Reading a Thioesterase Surface Through a Minibinder's Mutations

The target is an acyl-CoA thioesterase from Myxococcota, and the sequence shown may be one domain of it. Enzymes of this family split acyl-CoA thioesters, releasing coenzyme A.

Target sequence: MITYERKVRFEEVDAASIVFFARYLNYAHEAMEELFGGLEGGYVGTVMGRAIGFPAVHVDTTYAAPLRYGDTFTIRLDVVHLGQTSCTLRHHFERGDRVHVATVAHTVVCCALREPGGPRKLPFPPDVRRLLEEHLAPPADRREGKVTR

The binder is a minibinder of 77 residues.

Starting binder sequence: GKLERPFRISIYLEGKYIVVKVYDGEKDDNLIESFEVKLAKYPLKDADNDDDFDNEYYMSYDMLYNLFEKVEEKLRR

The predicted pose of the binder on its target:
């Protein structure tokens, strides 16, 4: 599990100073890039250098309390599902006053990006798989990778 | 958003459609909004999937971002 610290910026809020829902996707993506800091070359090296990407196939969010301009918050990120070609990253958002803000479950598929006709699904490379395995939630906490409507 | 209570947004793929569902955060089966968007592009090659996901398509970041904006607009009404 990694912890990512963030401060709400002015451009991320509406007229009532509340963070837009879509901005939580930006924050979750930032935390995922931080996770990839455990690889040589990081996220940029993986995407740009190795042409390996992780497009989304499922996003599941729960919003419990708002973030406002001037707030600080943390994202705790762990892996709750790891398949051959897919994984689910779980993001727990907590405000600086320790209020639970949101949970984002982000399911991605590992793909080769430089392919004729579009991205091609592939198994996680060994180094990426090892990184994700190092951040797997305890077994009792992982059973919630289920797809729900 | 100015929502007064918890809620849940689920966005997933079902064939060539993106399905968006919004639930009352207190009860996962209390559906308060639902819609679909047909994908015209973004096919995924070699859709031989792992056992957990049958995904012939994927969602771009821009599509996800726009869908969350659309949901927030609907919920402010």
């Amino acid at each position: 599990m990694i912890t990512y610290e963030r401060k709400v910026r002015f451009e991320e809020v509406d007229a009532a100073s509340i963070v837009f829902f879509a901005r939580y996707l930006n924050y979750a993506h930032e935390a995922m890039e931080e996770l990839f800091g455990g690889l040589e070359g990081g996220y940029v090296g993986t995407v740009m250098g190795r042409a390996i990407g992780f497009p989304a196939v499922h996003v599941d969010t729960t919003y419990a309390a708002p973030l406002r301009y001037g707030d600080t918050f943390t994202i705790r990120l762990d892996v709750v599902h790891l398949g051959q070609t897919s994984c689910t990253l779980r993001h727990h958002f907590e405000r600086g006053d320790r209020v639970h803000v949101a949970t984002v479950a982000h399911t991605v598929v590992c793909c080769a990006l430089r392919e004729p006709g579009g991205p091609r699904k592939l198994p996680f490379p060994p180094d990426v798989r090892r990184l994700l395995e190092e951040h797997l939630a305890p077994p009792a906490d992982r059973r919630e990778g289920k797809v729900t409507r | 958003g100015k929502l007064e209570r918890p809620f849940r947004i689920s966005i997933y793929l079902e064939g060539k459609y993106i399905v968006v569902k919004v639930y009352d955060g207190e009860k996962d089966d209390n559906l308060i909004e639902s819609f679909e968007v047909k994908l015209a592009k973004y096919p995924l090659k070699d859709a031989d999937n792992d056992d957990d996901f049958d995904n012939e398509y994927y969602m771009s970041y821009d599509m996800l971002y726009n869908l969350f904006e659309k949901v927030e607009e609907k919920l402010r009404r």

The site combines several surfaces. A target helix offers F21, A22, R23, L25, N26 and H29. Beside it runs a strand, V57 to Y63, with an exposed edge, and around these lie loops that include D14, R68, and G117 to K121. The starting binder meets the strand edge with its own first strand, where F7, I9 and I11 pair backbone to backbone with Y63, T61 and V59. Its helix, including Y61, L64, Y65, F68 and E72, covers the target helix, and its long loop, roughly residues 44 to 59, reaches the target loops.

Structures and outcomes alike are computed from models and interface scores, not measured. Whether any of these designs really binds is unknown. Each design below carries two mutations and is compared with the running best, which at first is the starting binder.

The first design combines P6->D, in the loop before the first strand, with Y58->R, in the long loop. It is predicted to bind about as well as the starting binder, which stays the running best. D6 still touches A64, as P6 did. Y58 lies against P55 and P119, while R58 keeps only P55. Elsewhere, D52 loses H81 and N55 loses V57, but L44 gains C111 and R120. Those new contacts may offset what the tyrosine ring gave up.

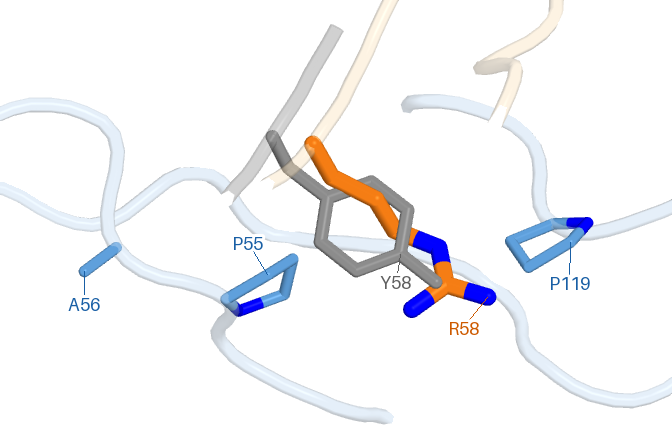
Close-up of Y58->R, with the old side chain in gray, the new one in orange, and target residues P55, A56 and P119 in blue. Only one of the repeated predictions is pictured each time, with dashes for its possible hydrogen bonds; the description keeps to bonds found in a majority of the models.

Next come P6->M and E72->S, the second on the binder's helix. This design is inferior by the score, and neither mutation is kept. M6 still rests on A64. E72 touches F20 and F21 and hydrogen-bonds through its side chain to the backbone of F21, although it also sits near the like-charged D14. S72 only grazes F21, and F68 loses F21 too. New salt bridges from D46 and D50 to K121 do not make up the difference. Serine is probably too short to cover this aromatic patch.

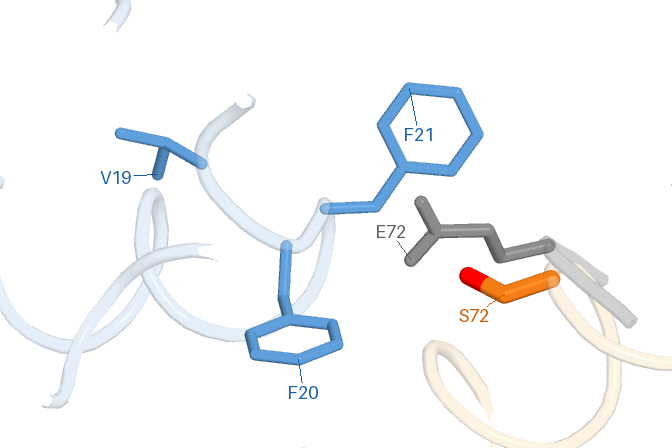
Close-up of E72->S, with target residues V19, F20 and F21.

The following design changes two first-strand residues, F7->H and S10->I. It is a better predicted binder than the starting one, so both mutations are carried forward. H7 keeps the backbone pairing with Y63 but gives up F7's side-chain contacts with F21 and Y63. S10 hydrogen-bonds to H58, whereas I10 lies against D60 and T148. E4 also gains a salt bridge with R68, and D51 a hydrogen bond to the backbone of Q84. Isoleucine's larger side chain may help by covering more surface than serine's, but the two mutations cannot be separated here.

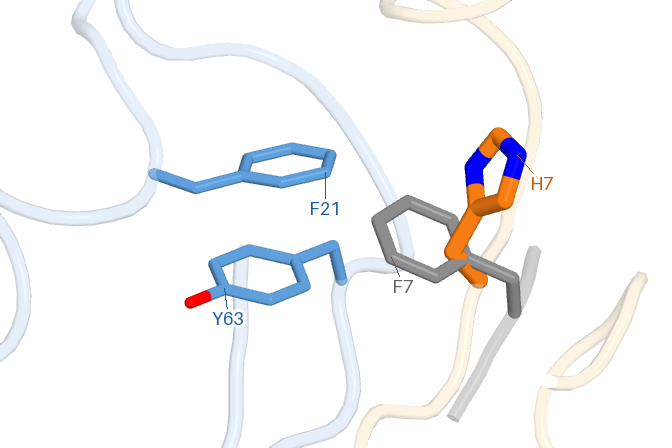
Close-up of F7->H, with target residues F21 and Y63.

On this new running best, K45->Q in the long loop is joined by F68->L on the helix. The predicted binding is essentially unchanged, and the running best stands. K45 pairs through its backbone with P119 and K121, and Q45 does the same while its side chain adds hydrogen bonds to R120 and to the backbone of P116 and G118. F68 spans F21, A22, L25, V59, T61 and Y63; L68 keeps only A22 and L25. Glutamine's new polar contacts may compensate for the smaller leucine, though the pair does not prove it.

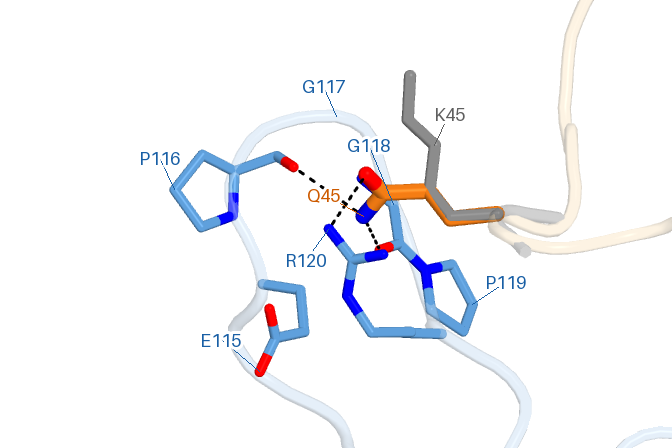
Close-up of K45->Q, with target residues E115, P116, G117, G118, P119 and R120.

R8->K on the first strand and Y61->F on the helix are tried together next. They are predicted to diminish binding, and the running best is unchanged. R8 forms a salt bridge with D60; K8, though also positive, makes only slight contact there. Y61 hydrogen-bonds to N26 and to the backbone of L25 and N26. F61 still covers L25, N26 and H29, but without a hydroxyl it cannot make those hydrogen bonds, which is a likely part of the cost.

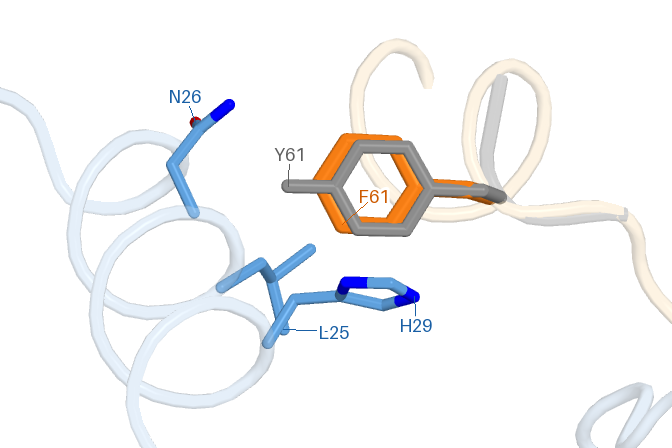
Close-up of Y61->F, with target residues L25, N26 and H29.

Another design pairs R8->L with Y65->F, one helical turn along from Y61. This too is a poorer predicted binder, and it is set aside. L8 has only light contact with D60, T61 and T62. F65 still lies on A22 and N26 but loses the tyrosine's hydrogen bond to R23. F53 gains G145 and K146, without rescuing the score. Since leucine carries no charge, it cannot replace arginine's salt bridge with D60, which may explain some of the loss.

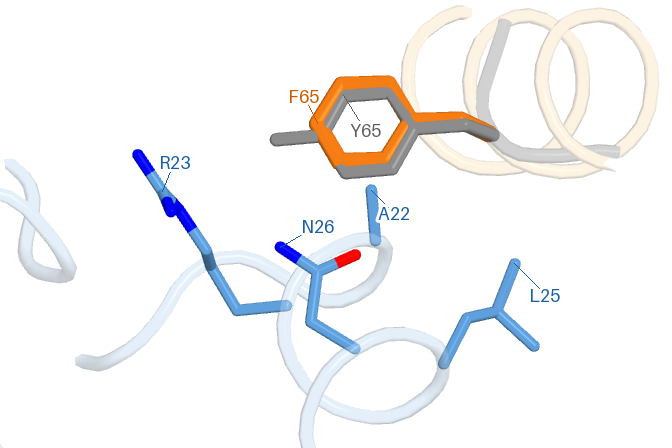
Close-up of Y65->F, with target residues A22, R23, L25 and N26.

E4->V, near the start of the chain, is then combined with E69->I on the helix. The score hardly moves, so the running best remains. E4 rests on I18 and forms a salt bridge with R68; V4 brushes I18, P66 and R68 without any charge pairing. Position 69 has only marginal contact with A22 before and after. D51's bond to the backbone of Q84 and Y65's bond to R23 are also lost. The salt bridge at R68 may therefore contribute little to the prediction.

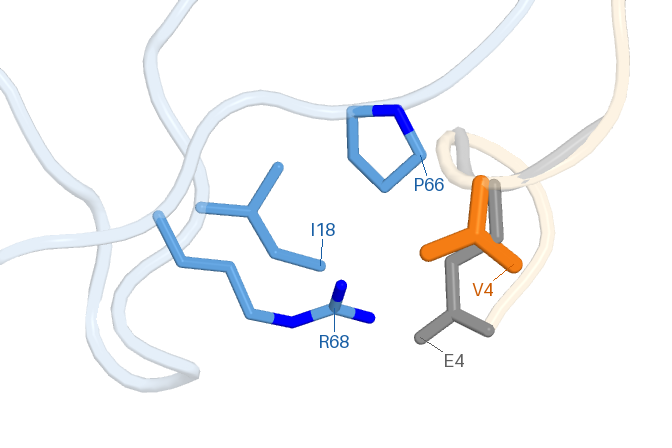
Close-up of E4->V, with target residues I18, P66 and R68.

D46->W, in the long loop, comes with E72->Y. The outcome is level with the running best, which is retained. W46 loses D46's salt bridge with R120 and nearly all contact there. Y72 hydrogen-bonds to D14 and touches F20, but it gives up the contacts with F21, while V71 moves onto that residue. R76 loses its salt bridge with D14, and E14 gains one with R149. Tyrosine's aromatic ring and hydroxyl seem a workable substitute for glutamate at this patch.

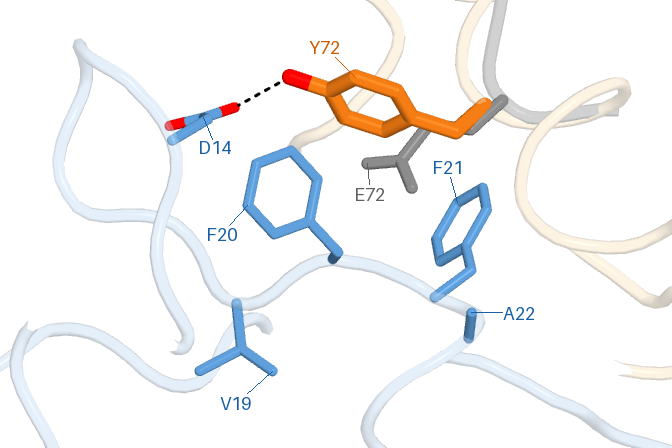
Close-up of E72->Y, with target residues D14, V19, F20, F21 and A22.

L44->Q, at the start of the long loop, is tested with L64->F on the helix. This design is far inferior by the score, and neither mutation is kept. L44 covers V109 and K121, but Q44 has no lasting contact with the target. Neighboring K45 loses its backbone pairing with P119 and K121. F64, meanwhile, reaches A56 and V57 as well as V59, so contact at that position grows. Polar glutamine is probably a poor replacement for leucine beside V109, though the share due to L64->F is unknown.

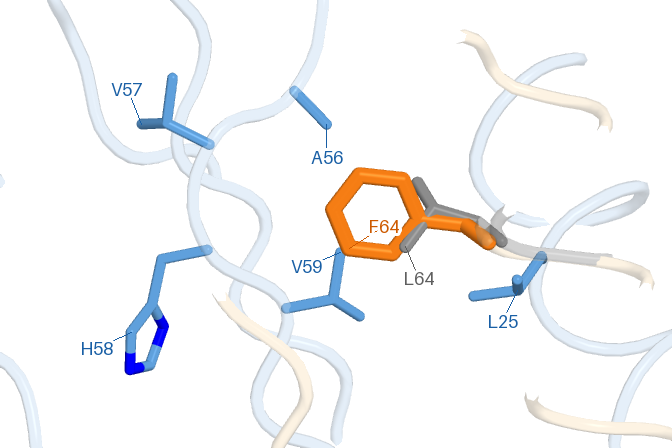
Close-up of L64->F, with target residues L25, A56, V57, H58 and V59.

L13->E, at the far end of the first strand, accompanies K45->D. The pair is predicted to weaken binding, leaving the running best in place. L13 lies on V57; with E13 that contact disappears, and the binder's backbone there hydrogen-bonds to R149 instead. D45 still touches R120 but loses G117 and the backbone pairing with P119 and K121. A charged glutamate is likely a poor match for the nonpolar V57, but the loss at position 45 could matter as much.

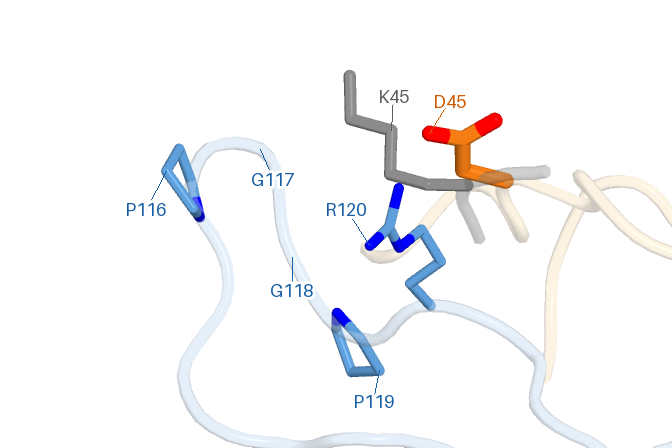
Close-up of K45->D, with target residues P116, G117, G118, P119 and R120.

Position 8 changes again in a design with R8->N and D51->Y, the latter in the long loop. Once more the result is a poorer predicted binder, and the running best holds. N8 hydrogen-bonds to D60, T62 and the backbone of T61, so it has partners, but being neutral it cannot form arginine's salt bridge with D60. That may be the telling difference. D51 bonds to T85, S86 and the backbone of Q84, T85 and S86; Y51 loses all of these, so the blame may be shared.

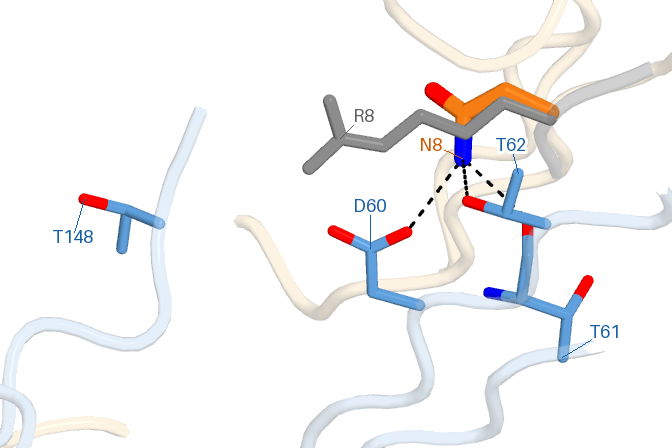
Close-up of R8->N, with target residues D60, T61, T62 and T148.

E4->D and D51->H make up the next design. It scores about the same as the running best, which is kept. D4, one carbon shorter than glutamate, no longer reaches I18 or R68. H51 gives up D51's hydrogen bonds around T85 and S86 and only skims K121. The backbone of D46 gains a hydrogen bond to R120. Contacts this reduced would suggest a loss, and they do not explain why the score holds steady.

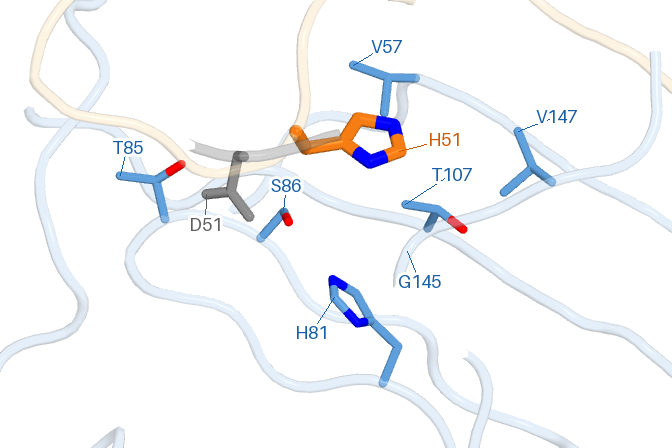
Close-up of D51->H, with target residues V57, H81, T85, S86, T107, G145 and V147.

H7->S returns to the first strand, together with E26->V in a nearby loop. The design is inferior by the score, and the running best keeps H7 and E26. S7 preserves the backbone pairing with Y63. E26 touches T62 and A64, while V26 has no stable contact. L3 also leaves F21, and E4 loses its salt bridge with R68. Valine is shorter than glutamate, which may account for the lost reach, but either mutation could be behind the lower score.

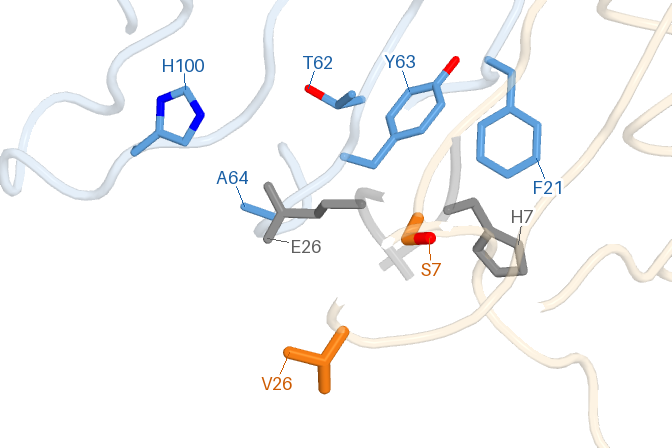
Close-up of H7->S and E26->V, with target residues F21, T62, Y63, A64 and H100.

E4->K is now paired with L44->S. This combination is predicted to diminish binding and is not carried forward. K4 loses both I18 and R68, and its positive charge could not form a salt bridge with that arginine. S44, like Q44 earlier, makes no lasting contact where L44 covers V109 and K121, and K45 again loses its backbone pairing with P119. Serine is small and polar, so it probably cannot fill leucine's place, although the effect of E4->K is not separated out.

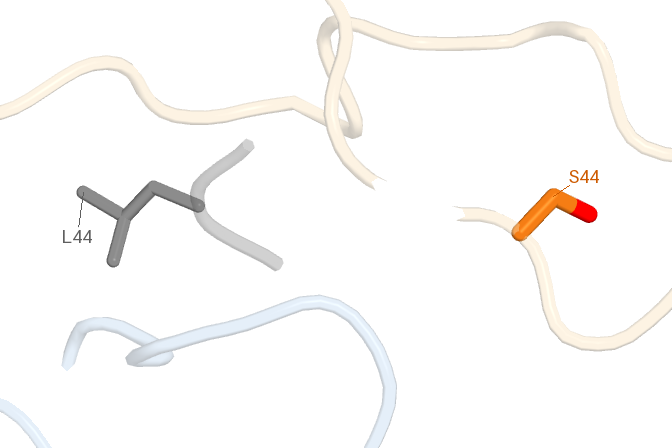
Close-up of L44->S, with the old binder laid onto the new pose and no target residue close enough to be drawn.

Y12->H on the first strand and E72->L on the helix follow. The design is a poorer predicted binder, so the running best stays. H12 still lies against H58 but loses R149. L72 has only faint contact with F20, and the bond to the backbone of F21 is gone. E4 loses R68, and I10 loses T148. Leucine has no polar group with which to replace glutamate's hydrogen bond, a plausible part of the loss.

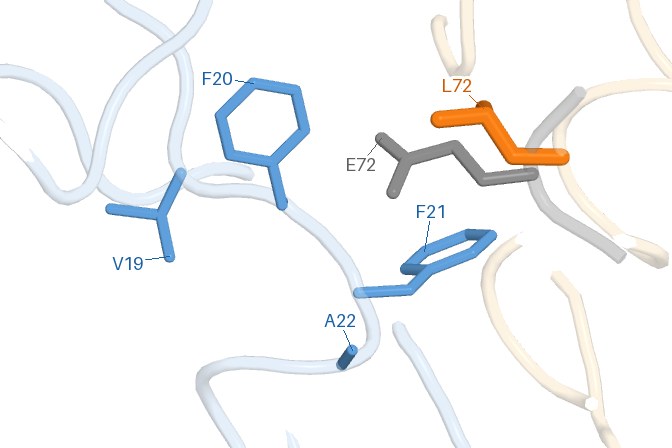
Close-up of E72->L, with target residues V19, F20, F21 and A22.

F53->D in the long loop is combined with E72->W on the helix. This design is superior by the score, and both mutations join the running best. F53 touches V57, T107 and V147. D53 instead contacts V109 and K121 and forms a salt bridge with K121, while the backbone hydrogen bond to K121 is kept. W72 spreads over D14, I18, V19, F20 and F21. E14 also gains a salt bridge with R149, and K45 one with E115. Tryptophan's large aromatic surface probably suits the F20 and F21 patch, but the two mutations are not tested apart.

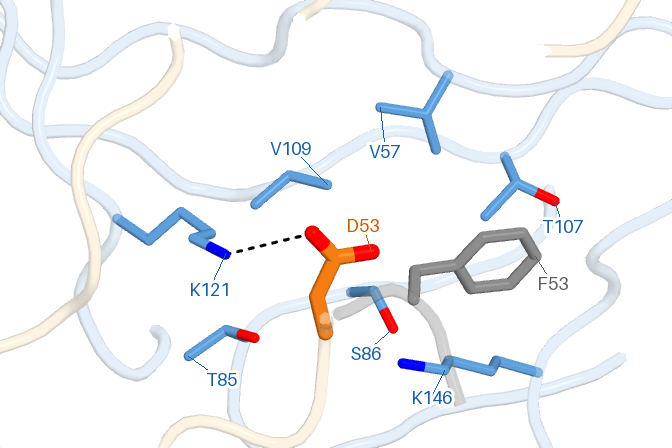
Close-up of F53->D, with target residues V57, T85, S86, T107, V109, K121 and K146.

That design is the overall best, predicted to bind far better than the starting binder. It carries F7->H, S10->I, F53->D and E72->W.

Final binder sequence: GKLERPHRIIIYLEGKYIVVKVYDGEKDDNLIESFEVKLAKYPLKDADNDDDDDNEYYMSYDMLYNLFEKVWEKLRR

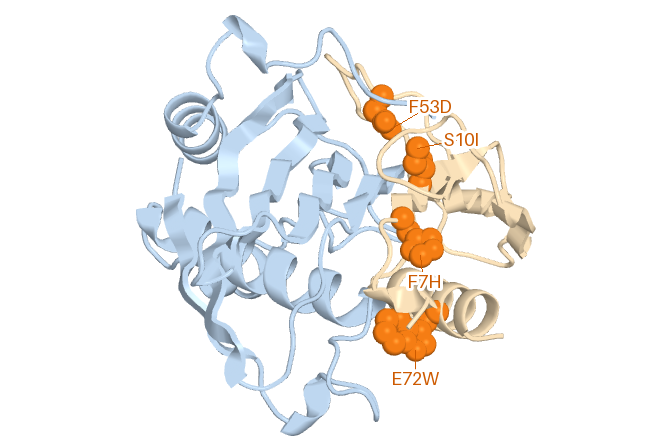
The whole final complex, with the target in pale blue, the binder in pale orange, and the side chains that differ from the start as orange spheres.

Taken together, the predictions favor a binder that pairs its first strand with the target's V59 to Y63 edge and keeps an arginine at position 8 to meet D60. Lysine, leucine and asparagine there all scored lower, though each came with a second mutation. Isoleucine at 10 and histidine at 7 arrived together in a better design, so their separate worth is open. Leucine at 13 suits V57, and glutamate there fell in a weaker pair.

In the long loop, position 44 calls for a nonpolar side chain such as leucine against V109 and K121; both polar replacements belonged to weaker designs. Position 45 tolerates lysine or glutamine, whereas aspartate is doubtful. An acidic residue at 53 can pair with K121, but its benefit is not separated from that of W72.

On the helix, position 72 favors a broad aromatic side chain over F20 and F21. Tryptophan appeared in the best design and tyrosine held level, while serine and leucine were in poorer ones. The tyrosines at 61 and 65 are worth keeping for their hydrogen bonds, with the caution that both were tested only alongside changes to R8.

Some contacts look less critical. Valine or aspartate at 4 and histidine at 51 cost nothing visible in their pairs, despite lost salt bridges or hydrogen bonds. What the predictions advise against is removing the arginine facing D60, placing polar residues at 44, and putting small or aliphatic ones at 72.